# Nanobody mutations at the surface of a MerR family regulator

The target is a MerR family transcriptional regulator from Lactobacillaceae.

Target sequence: MLKISEMAKLADTTRRTLIFYDEKDVFKPARKTSTGYRYYTYDQLYDLMFIRGLRSLDIPLDKITVSYTHL

Starting nanobody, numbered sequentially rather than by an antibody scheme: QVQLVESGGGLAQAGGSLRLSCAASGRTSGIGIMAWFRQPPGKEREFVAAGSWDGRYTYYADSVKGRFTISRDNAKNTVYLQMNSLKPEDTAVYYCAASEFDSETNTFSDPYWGQGTQVTVSS

Modelled complex:
Amino acid sequence: MLKISEMAKLADTTRRTLIFYDEKDVFKPARKTSTGYRYYTYDQLYDLMFIRGLRSLDIPLDKITVSYTHL
Amino acid sequence: QVQLVESGGGLAQAGGSLRLSCAASGRTSGIGIMAWFRQPPGKEREFVAAGSWDGRYTYYADSVKGRFTISRDNAKNTVYLQMNSLKPEDTAVYYCAASEFDSETNTFSDPYWGQGTQVTVSS
Repeated sequence: MLKISEMAKLADTTRRTLIFYDEKDVFKPARKTSTGYRYYTYDQLYDLMFIRGLRSLDIPLDKITVSYTHL
Repeated sequence: QVQLVESGGGLAQAGGSLRLSCAASGRTSGIGIMAWFRQPPGKEREFVAAGSWDGRYTYYADSVKGRFTISRDNAKNTVYLQMNSLKPEDTAVYYCAASEFDSETNTFSDPYWGQGTQVTVSS
């Protein structure tokens, strides 16, 4: 699993952005410890990259949900 | 460097169907994501549907879920929007947009936009 700092680096984003996405239910960690540490799977990088693509098209954050579909 | 051309718009009756096409030309190998937006008369442009260029991900606005389907044909560099169960509220100019992804810098480009195609749905 990836720590939040490792996921942020791979996705060219910030820890603050990933925390905000978790709080808004846009993109949630695979695991969150009782002390609040966030962990992500490597496969979640692909989901995050799709969300970044949506944002690059200026889609408002409140329009993005976790209901996107894998094929 | 990428040109997008929409087609397939026109007049439909409520409950009818249309299929829109968005053909990409030029340097298309860098496209990471494509989407459909629409601008209803007198309103701001709004998101309709998006898909990753590799076809693995799709995402729809709530107003079109279950009625519209985004798809693509990478051999033709074309993205489609199948619009079923059309409503008068779907009347708009429909725009195709794309963003390139640069894997070396891990960044998405500013969007490229097509010129739009008119869809009119009469009651």

All structures and binding outcomes here are computed predictions, untested by experiment.

## CDR2 and the surface around target Phe50

The first candidate puts threonine in place of the binder's Ala35, which grazes target Leu57, and histidine in place of Arg56, whose backbone hydrogen-bonds to that of target Leu71. The pair is predicted to be strongly deleterious. No reliable binding arrangement emerges, so contacts cannot explain the loss.

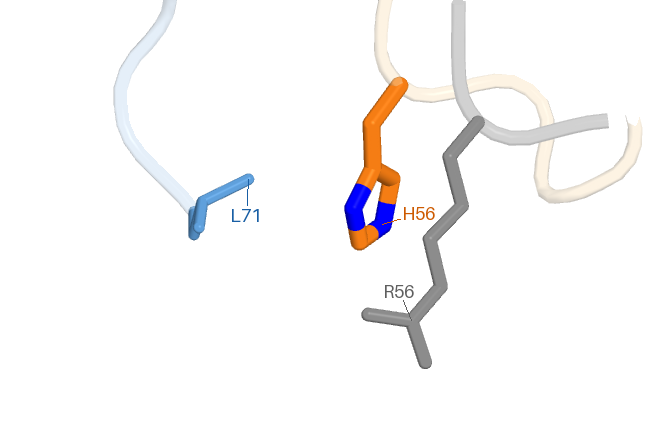
Histidine in place of Arg56 near target Leu71, with the old side chain gray, the new one orange and the target blue. These views use one predicted model apiece and draw its polar contacts as dashes; the text goes by what most predictions agree on, which may be fewer bonds.

The next candidate has phenylalanine in place of Ser52, tryptophan in place of both Tyr57 and Phe108, and aspartate in place of Tyr59. The original CDR2 residues all contact target Phe50, while Phe108 in CDR3 covers target Met49, Arg52, Gly53 and Ser56. These mutations are predicted to weaken binding. Although Phe52 and Trp108 add contacts, Trp57 loses the hydrogen bonds to target Asp47, Asp59 retains only Phe50, and backbone pairing with the target's tail disappears. The CDR2 losses may outweigh the gains.

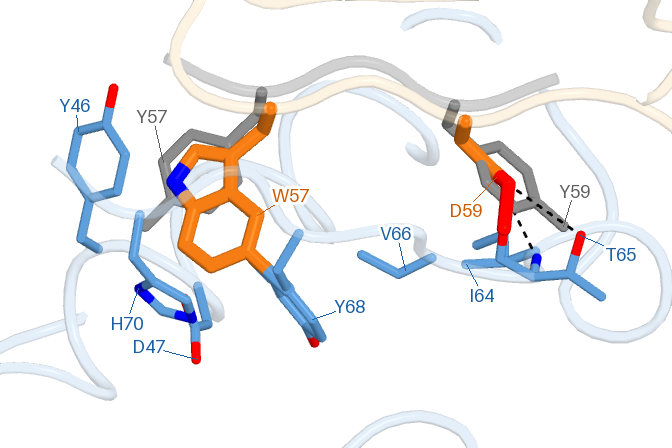
Aspartate in place of Tyr59 and tryptophan in place of Tyr57, with target Asp47, Ile64 and Tyr68.

Valine in place of Ala50, which skims target Phe50 and Leu54, accompanies glutamate in place of Tyr57, a hydrogen-bond partner of target Asp47. Binding is predicted to weaken greatly. The complex cannot be modelled confidently, though repulsion between Glu57 and target Asp47 is a plausible contributor.

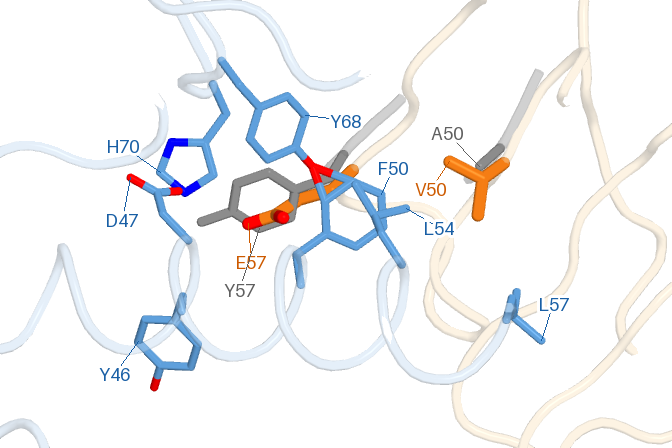
Glutamate in place of Tyr57 and valine in place of Ala50, with target Asp47, Phe50 and Leu54.

Another candidate carries tyrosine in place of Ser52 and glutamate in place of Tyr59, both against target Phe50. It adds tryptophan in place of Arg56, paired with target Leu71, and of Asn106, hydrogen-bonded to target Leu10 and Arg52. The set is predicted to be deleterious. Glu59 bonds to target Thr65 but leaves Ile64 and Tyr68, and Trp106 bonds only through its backbone. Added bulk apparently fails to replace the lost interactions.

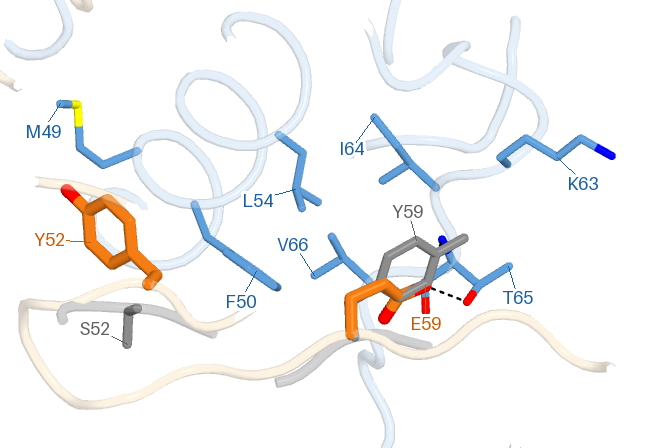
Glutamate in place of Tyr59 and tyrosine in place of Ser52, with target Met49, Phe50 and Thr65.

Arginine in place of Tyr57, beside target Asp47, comes with leucine in place of Tyr59, which spans target Phe50, Leu54 and Ile64. The candidate also has valine in place of Ile33, on the target helix around Gly53, and tyrosine in place of Phe101, on target Met49. Together they are predicted to strengthen binding, and all four pass into the current lead. Arg57 forms salt bridges with target Asp43 and Asp47, while Leu59 rests against Phe50 and Ile64. Val33 loses target Leu54, Tyr101 keeps Met49, and backbone pairing with the tail is lost. Charge complementarity or a better hydrophobic fit could be responsible, but this candidate cannot separate them.

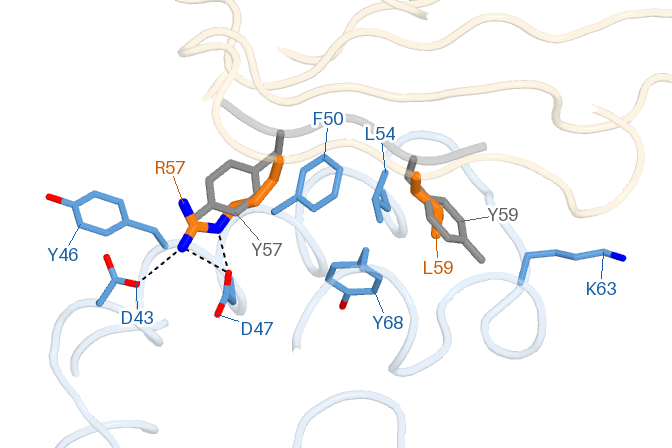
Leucine in place of Tyr59 and arginine in place of Tyr57, with target Asp43, Asp47 and Phe50.

## CDR2 together with the CDR3 contacts near target Arg52

The current lead next receives isoleucine in place of Thr58 and tyrosine in place of Leu59, both near target Phe50. With them come tyrosine in place of Thr105, which brushes target Asp12, and leucine in place of Pro111, on target Leu57. The predicted effect is strongly deleterious. Tyr59 regains target Leu54 and Lys63, but binder Asn106 loses a hydrogen bond to Arg52, which may indicate a disturbed CDR3.

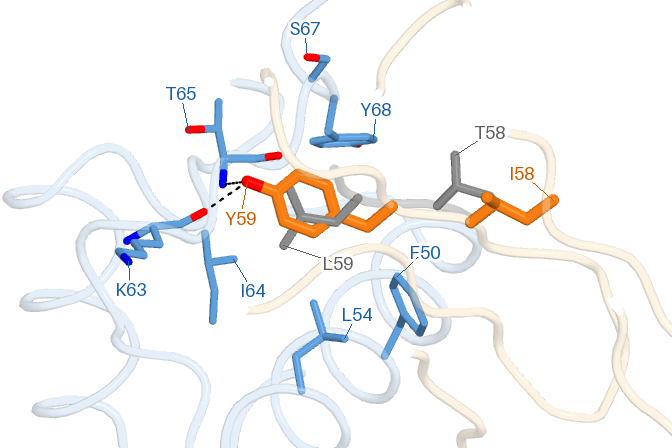
Tyrosine in place of Leu59 and isoleucine in place of Thr58, with target Phe50, Leu54 and Lys63.

Isoleucine in place of Leu59 alters the contact with target Phe50 and Ile64. It is joined by methionine in place of Arg56, proline in place of Ala98 and valine in place of Thr107, all marginal contacts. This candidate is predicted to weaken binding. Ile59 shifts to target Leu54 and Tyr68, and binder Asn106 loses hydrogen bonds to Leu10 and Arg52. Either change could contribute.

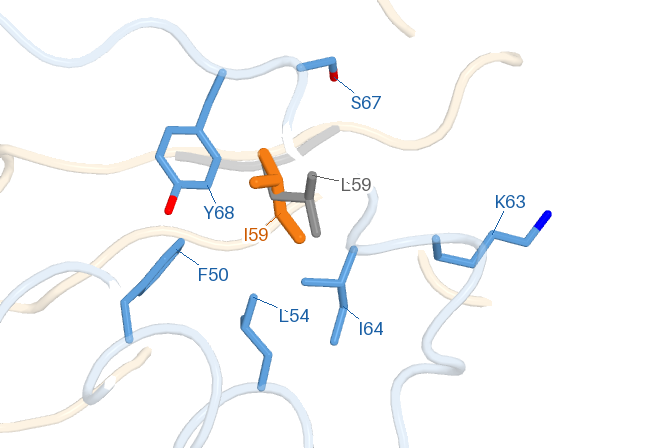
Isoleucine in place of Leu59, with target Phe50, Leu54, Ile64 and Tyr68.

Tryptophan in place of Met34 and serine in place of Thr58 change residues that scarcely reach the target. They accompany arginine in place of Ser99, hydrogen-bonded to target Ser56, and leucine in place of Phe108, on the same target helix. Binding is predicted to weaken sharply, and no dependable complex results. Crowding at binder position 99 and loss of the aromatic ring are possible causes.

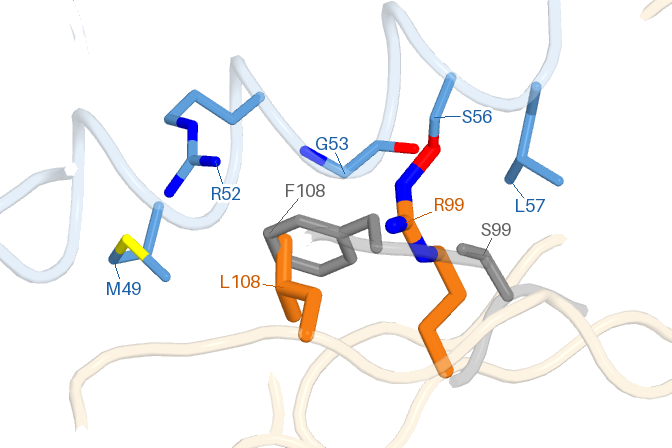
Leucine in place of Phe108 and arginine in place of Ser99, with target Met49, Arg52 and Ser56.

Two reversions follow: isoleucine in place of Val33, on target Phe50, Gly53 and Leu57, and tyrosine in place of Arg57, the partner of target Asp43 and Asp47. They are predicted to be roughly neutral, and the current lead stands. Ile33 recovers target Leu54, while Tyr57 trades salt bridges for hydrogen bonds to Asp47 and packing against Tyr68 and His70. Since this candidate differs from the start only by Leu59 and Tyr101, the earlier gain probably owes more to one or both of those than to the salt bridges.

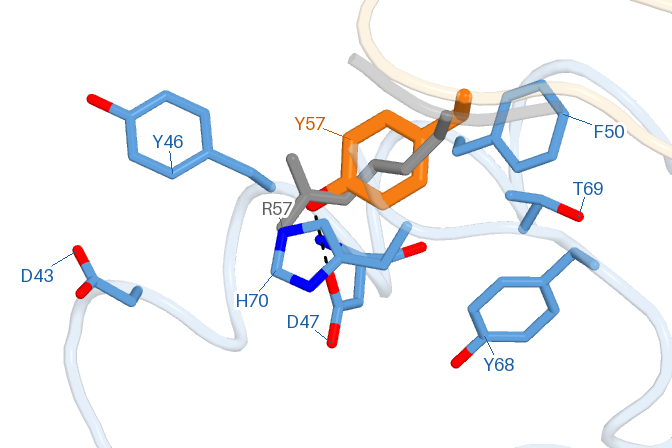
Tyrosine in place of Arg57, with target Asp43, Asp47, Tyr68 and His70.

Within CDR3, leucine in place of Glu100, which has no persistent target contact, is paired with serine in place of Thr107, which grazes target Arg52. The pair is predicted to be beneficial, and both join the current lead. Neither gains a contact, so the cause is unclear, although an effect on loop shape or charge is conceivable. Elsewhere in this model, binder Arg56 forms a salt bridge with target Asp43, and binder Thr58 hydrogen-bonds to target Thr69.

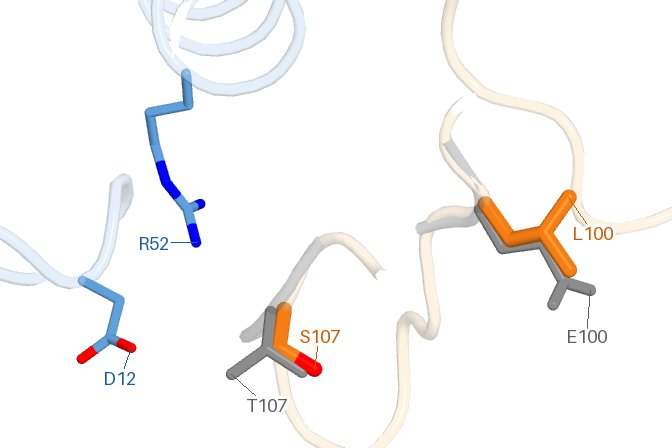
Serine in place of Thr107 and leucine in place of Glu100, with target Asp12 and Arg52.

## The target helix from Met49 to Leu57 and its margins

Alanine in place of Val33 and serine in place of Phe108 alter two residues lying over target Gly53. The same candidate has valine in place of Thr58, bonded to target Thr69, and phenylalanine in place of Leu59, on target Phe50 and Ile64. It is predicted to be severely deleterious. No trustworthy placement is found, perhaps because the smaller side chains leave too little nonpolar surface against the helix.

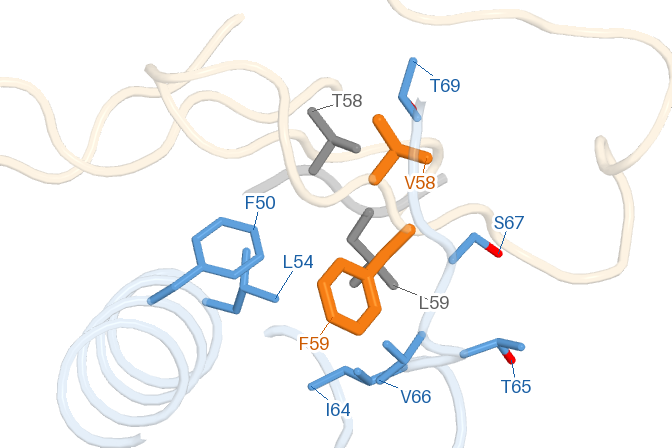
Phenylalanine in place of Leu59 and valine in place of Thr58, with target Phe50, Ile64 and Thr69.

The next candidate has isoleucine in place of Ala35, near target Leu57, and tyrosine in place of Thr58, the partner of target Thr69. It also has valine in place of Asn106 and asparagine in place of Phe108, both engaging target Arg52. These mutations are predicted to weaken binding substantially. Ile35 reaches target Leu54, Leu57 and Ile59, but Tyr58 loses its hydrogen bond, Val106 lacks a polar side chain, and Asn108 touches only Arg52. The new packing seems insufficient compensation.

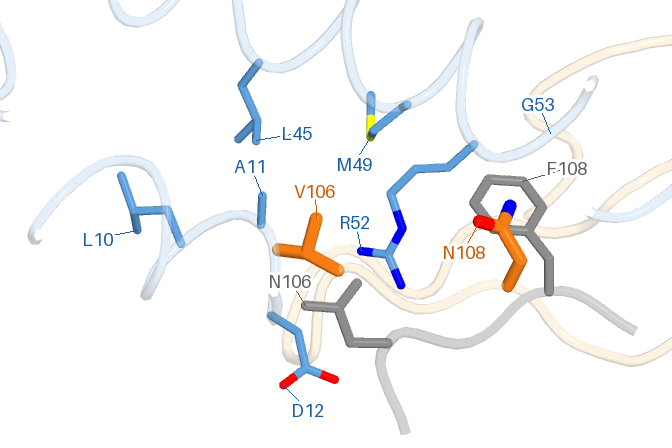
Valine in place of Asn106 and asparagine in place of Phe108, with target Leu10, Met49 and Arg52.

Proline in place of Ser103 and lysine in place of Asp110 change CDR3 residues without lasting target contacts. The predicted effect is about neutral, and neither is retained. Both new residues also stay clear of the target, which may explain why a backbone constraint and a charge reversal are tolerated.

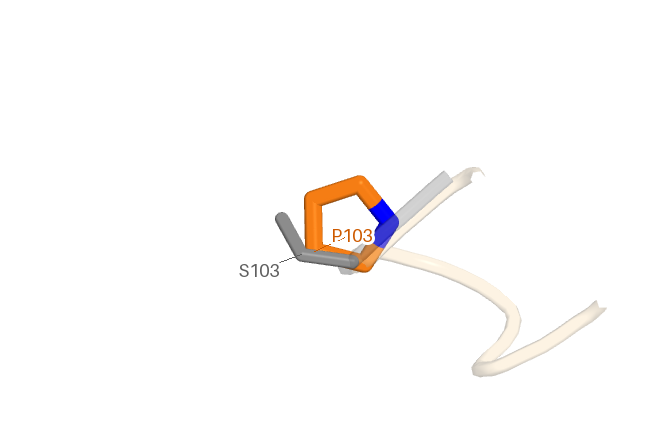
Proline in place of Ser103, with no target residue close enough to draw.

Isoleucine in place of Ala35, leucine in place of Gly51 and histidine in place of Ser109 affect glancing contacts with target Leu57, Phe50 and Ser56, respectively. They come with leucine in place of Ser99, which bonds to target Ser56. The combination is predicted to be highly deleterious. Leu99 touches target Gly53 but cannot keep the hydrogen bond, and binder Val33 loses Gly53 and Leu57. The added bulk may displace the helix from its seat.

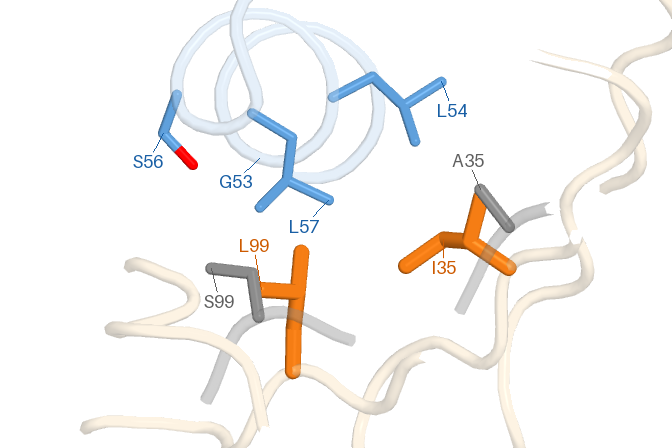
Leucine in place of Ser99 and isoleucine in place of Ala35, with target Gly53, Ser56 and Leu57.

Leucine in place of Gly51, near target Phe50, recurs with histidine in place of Asp54, which lacks a stable contact. Serine in place of Arg57, salt-bridged to target Asp43 and Asp47, and threonine in place of Ser99, bonded to target Ser56, complete the candidate. Binding is predicted to weaken. Thr99 preserves its hydrogen bond, whereas Ser57 keeps only a hydrogen bond to target Asp47 and contact with Phe50, suggesting that reach matters there.

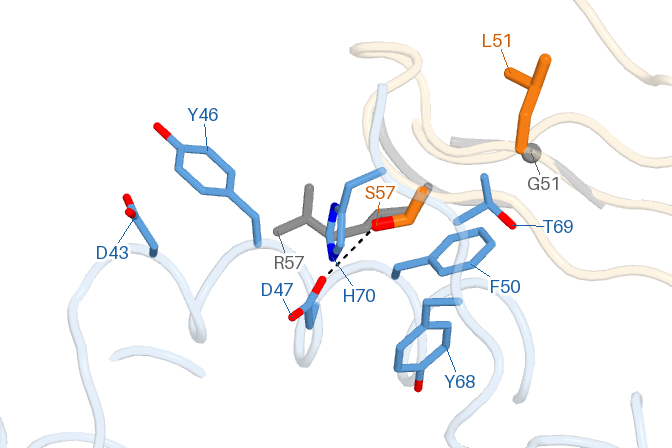
Serine in place of Arg57 and leucine in place of Gly51, with target Asp43, Asp47 and Phe50.

Another candidate puts glutamate in place of both the unengaged Asp54 and Leu59, which meets target Phe50 and Ile64. It adds histidine in place of Tyr101, on target Met49, and valine in place of Pro111, on target Leu57. The set is predicted to be deleterious. Those contacts all persist, and Glu59 adds target Leu54 and Thr65, so the cost may lie in holding a carboxylate against nonpolar side chains.

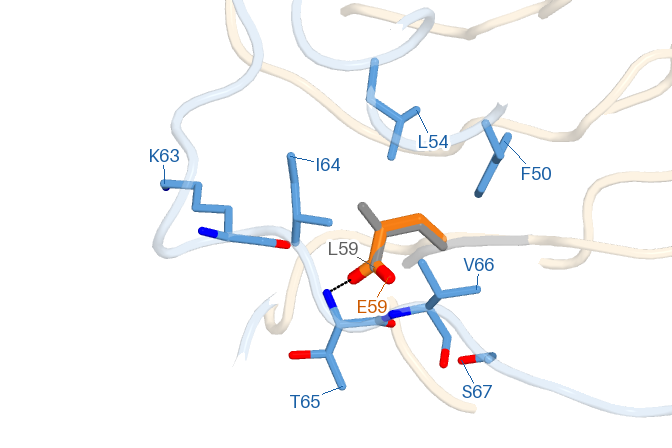
Glutamate in place of Leu59, with target Phe50, Leu54, Ile64 and Thr65.

Glutamine is introduced in place of both Ser99, which hydrogen-bonds to target Ser56, and Ser109, which only brushes it. The pair is predicted to weaken binding. Gln99 keeps the bond and Gln109 makes no consistent contact, but binder Asn106 loses its hydrogen bonds to target Leu10 and Arg52. The longer side chains may shift CDR3.

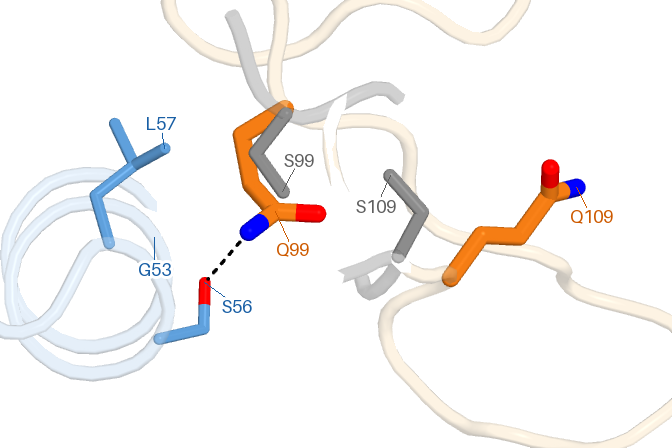
Glutamine in place of Ser99 and Ser109, with target Gly53, Ser56 and Leu57.

## The interface as a whole

The best design carries Val33, Arg57, Leu59, Leu100, Tyr101 and Ser107. It is predicted to bind much more strongly than the starting nanobody, with moderate confidence in the modelled interface.

Final sequence: QVQLVESGGGLAQAGGSLRLSCAASGRTSGIGVMAWFRQPPGKEREFVAAGSWDGRRTLYADSVKGRFTISRDNAKNTVYLQMNSLKPEDTAVYYCAASLYDSETNSFSDPYWGQGTQVTVSS

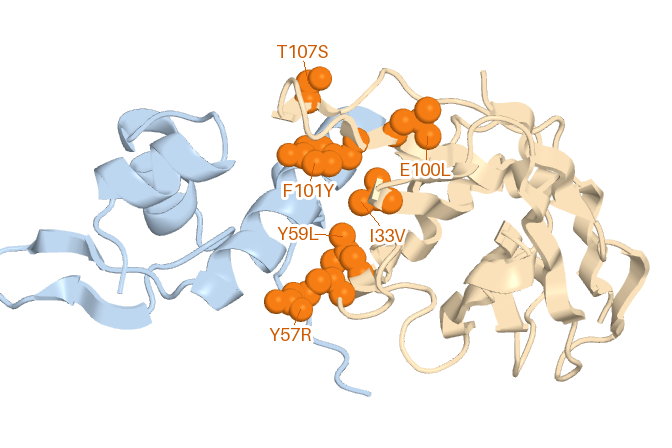
The final complex, with the target pale blue, the binder pale orange and side chains that differ from the start as orange spheres.

The predictions favor nonpolar coverage of the target helix from Met49 to Leu57, supplied by valine or isoleucine at binder position 33, an aromatic ring at 101, Phe108 and Pro111. Framework Phe37 and Phe47 cover target Ile59. In CDR2, they favor leucine at 59 and a long hydrogen-bond donor, arginine or tyrosine, at 57 facing target Asp47. In CDR3, they favor a small Ser99 bonded to target Ser56 and an Asn106 bonded to target Leu10 and Arg52, along with the Leu100 and Ser107 pair, whose benefit the contacts leave unexplained.

The predictions disfavor acidic residues at binder positions 57 and 59, smaller nonaromatic residues at 108, larger residues at 35 and 99, and changes that loosen Asn106. Because every candidate combines mutations, these preferences are inferred from recurring patterns and are not established for any single position.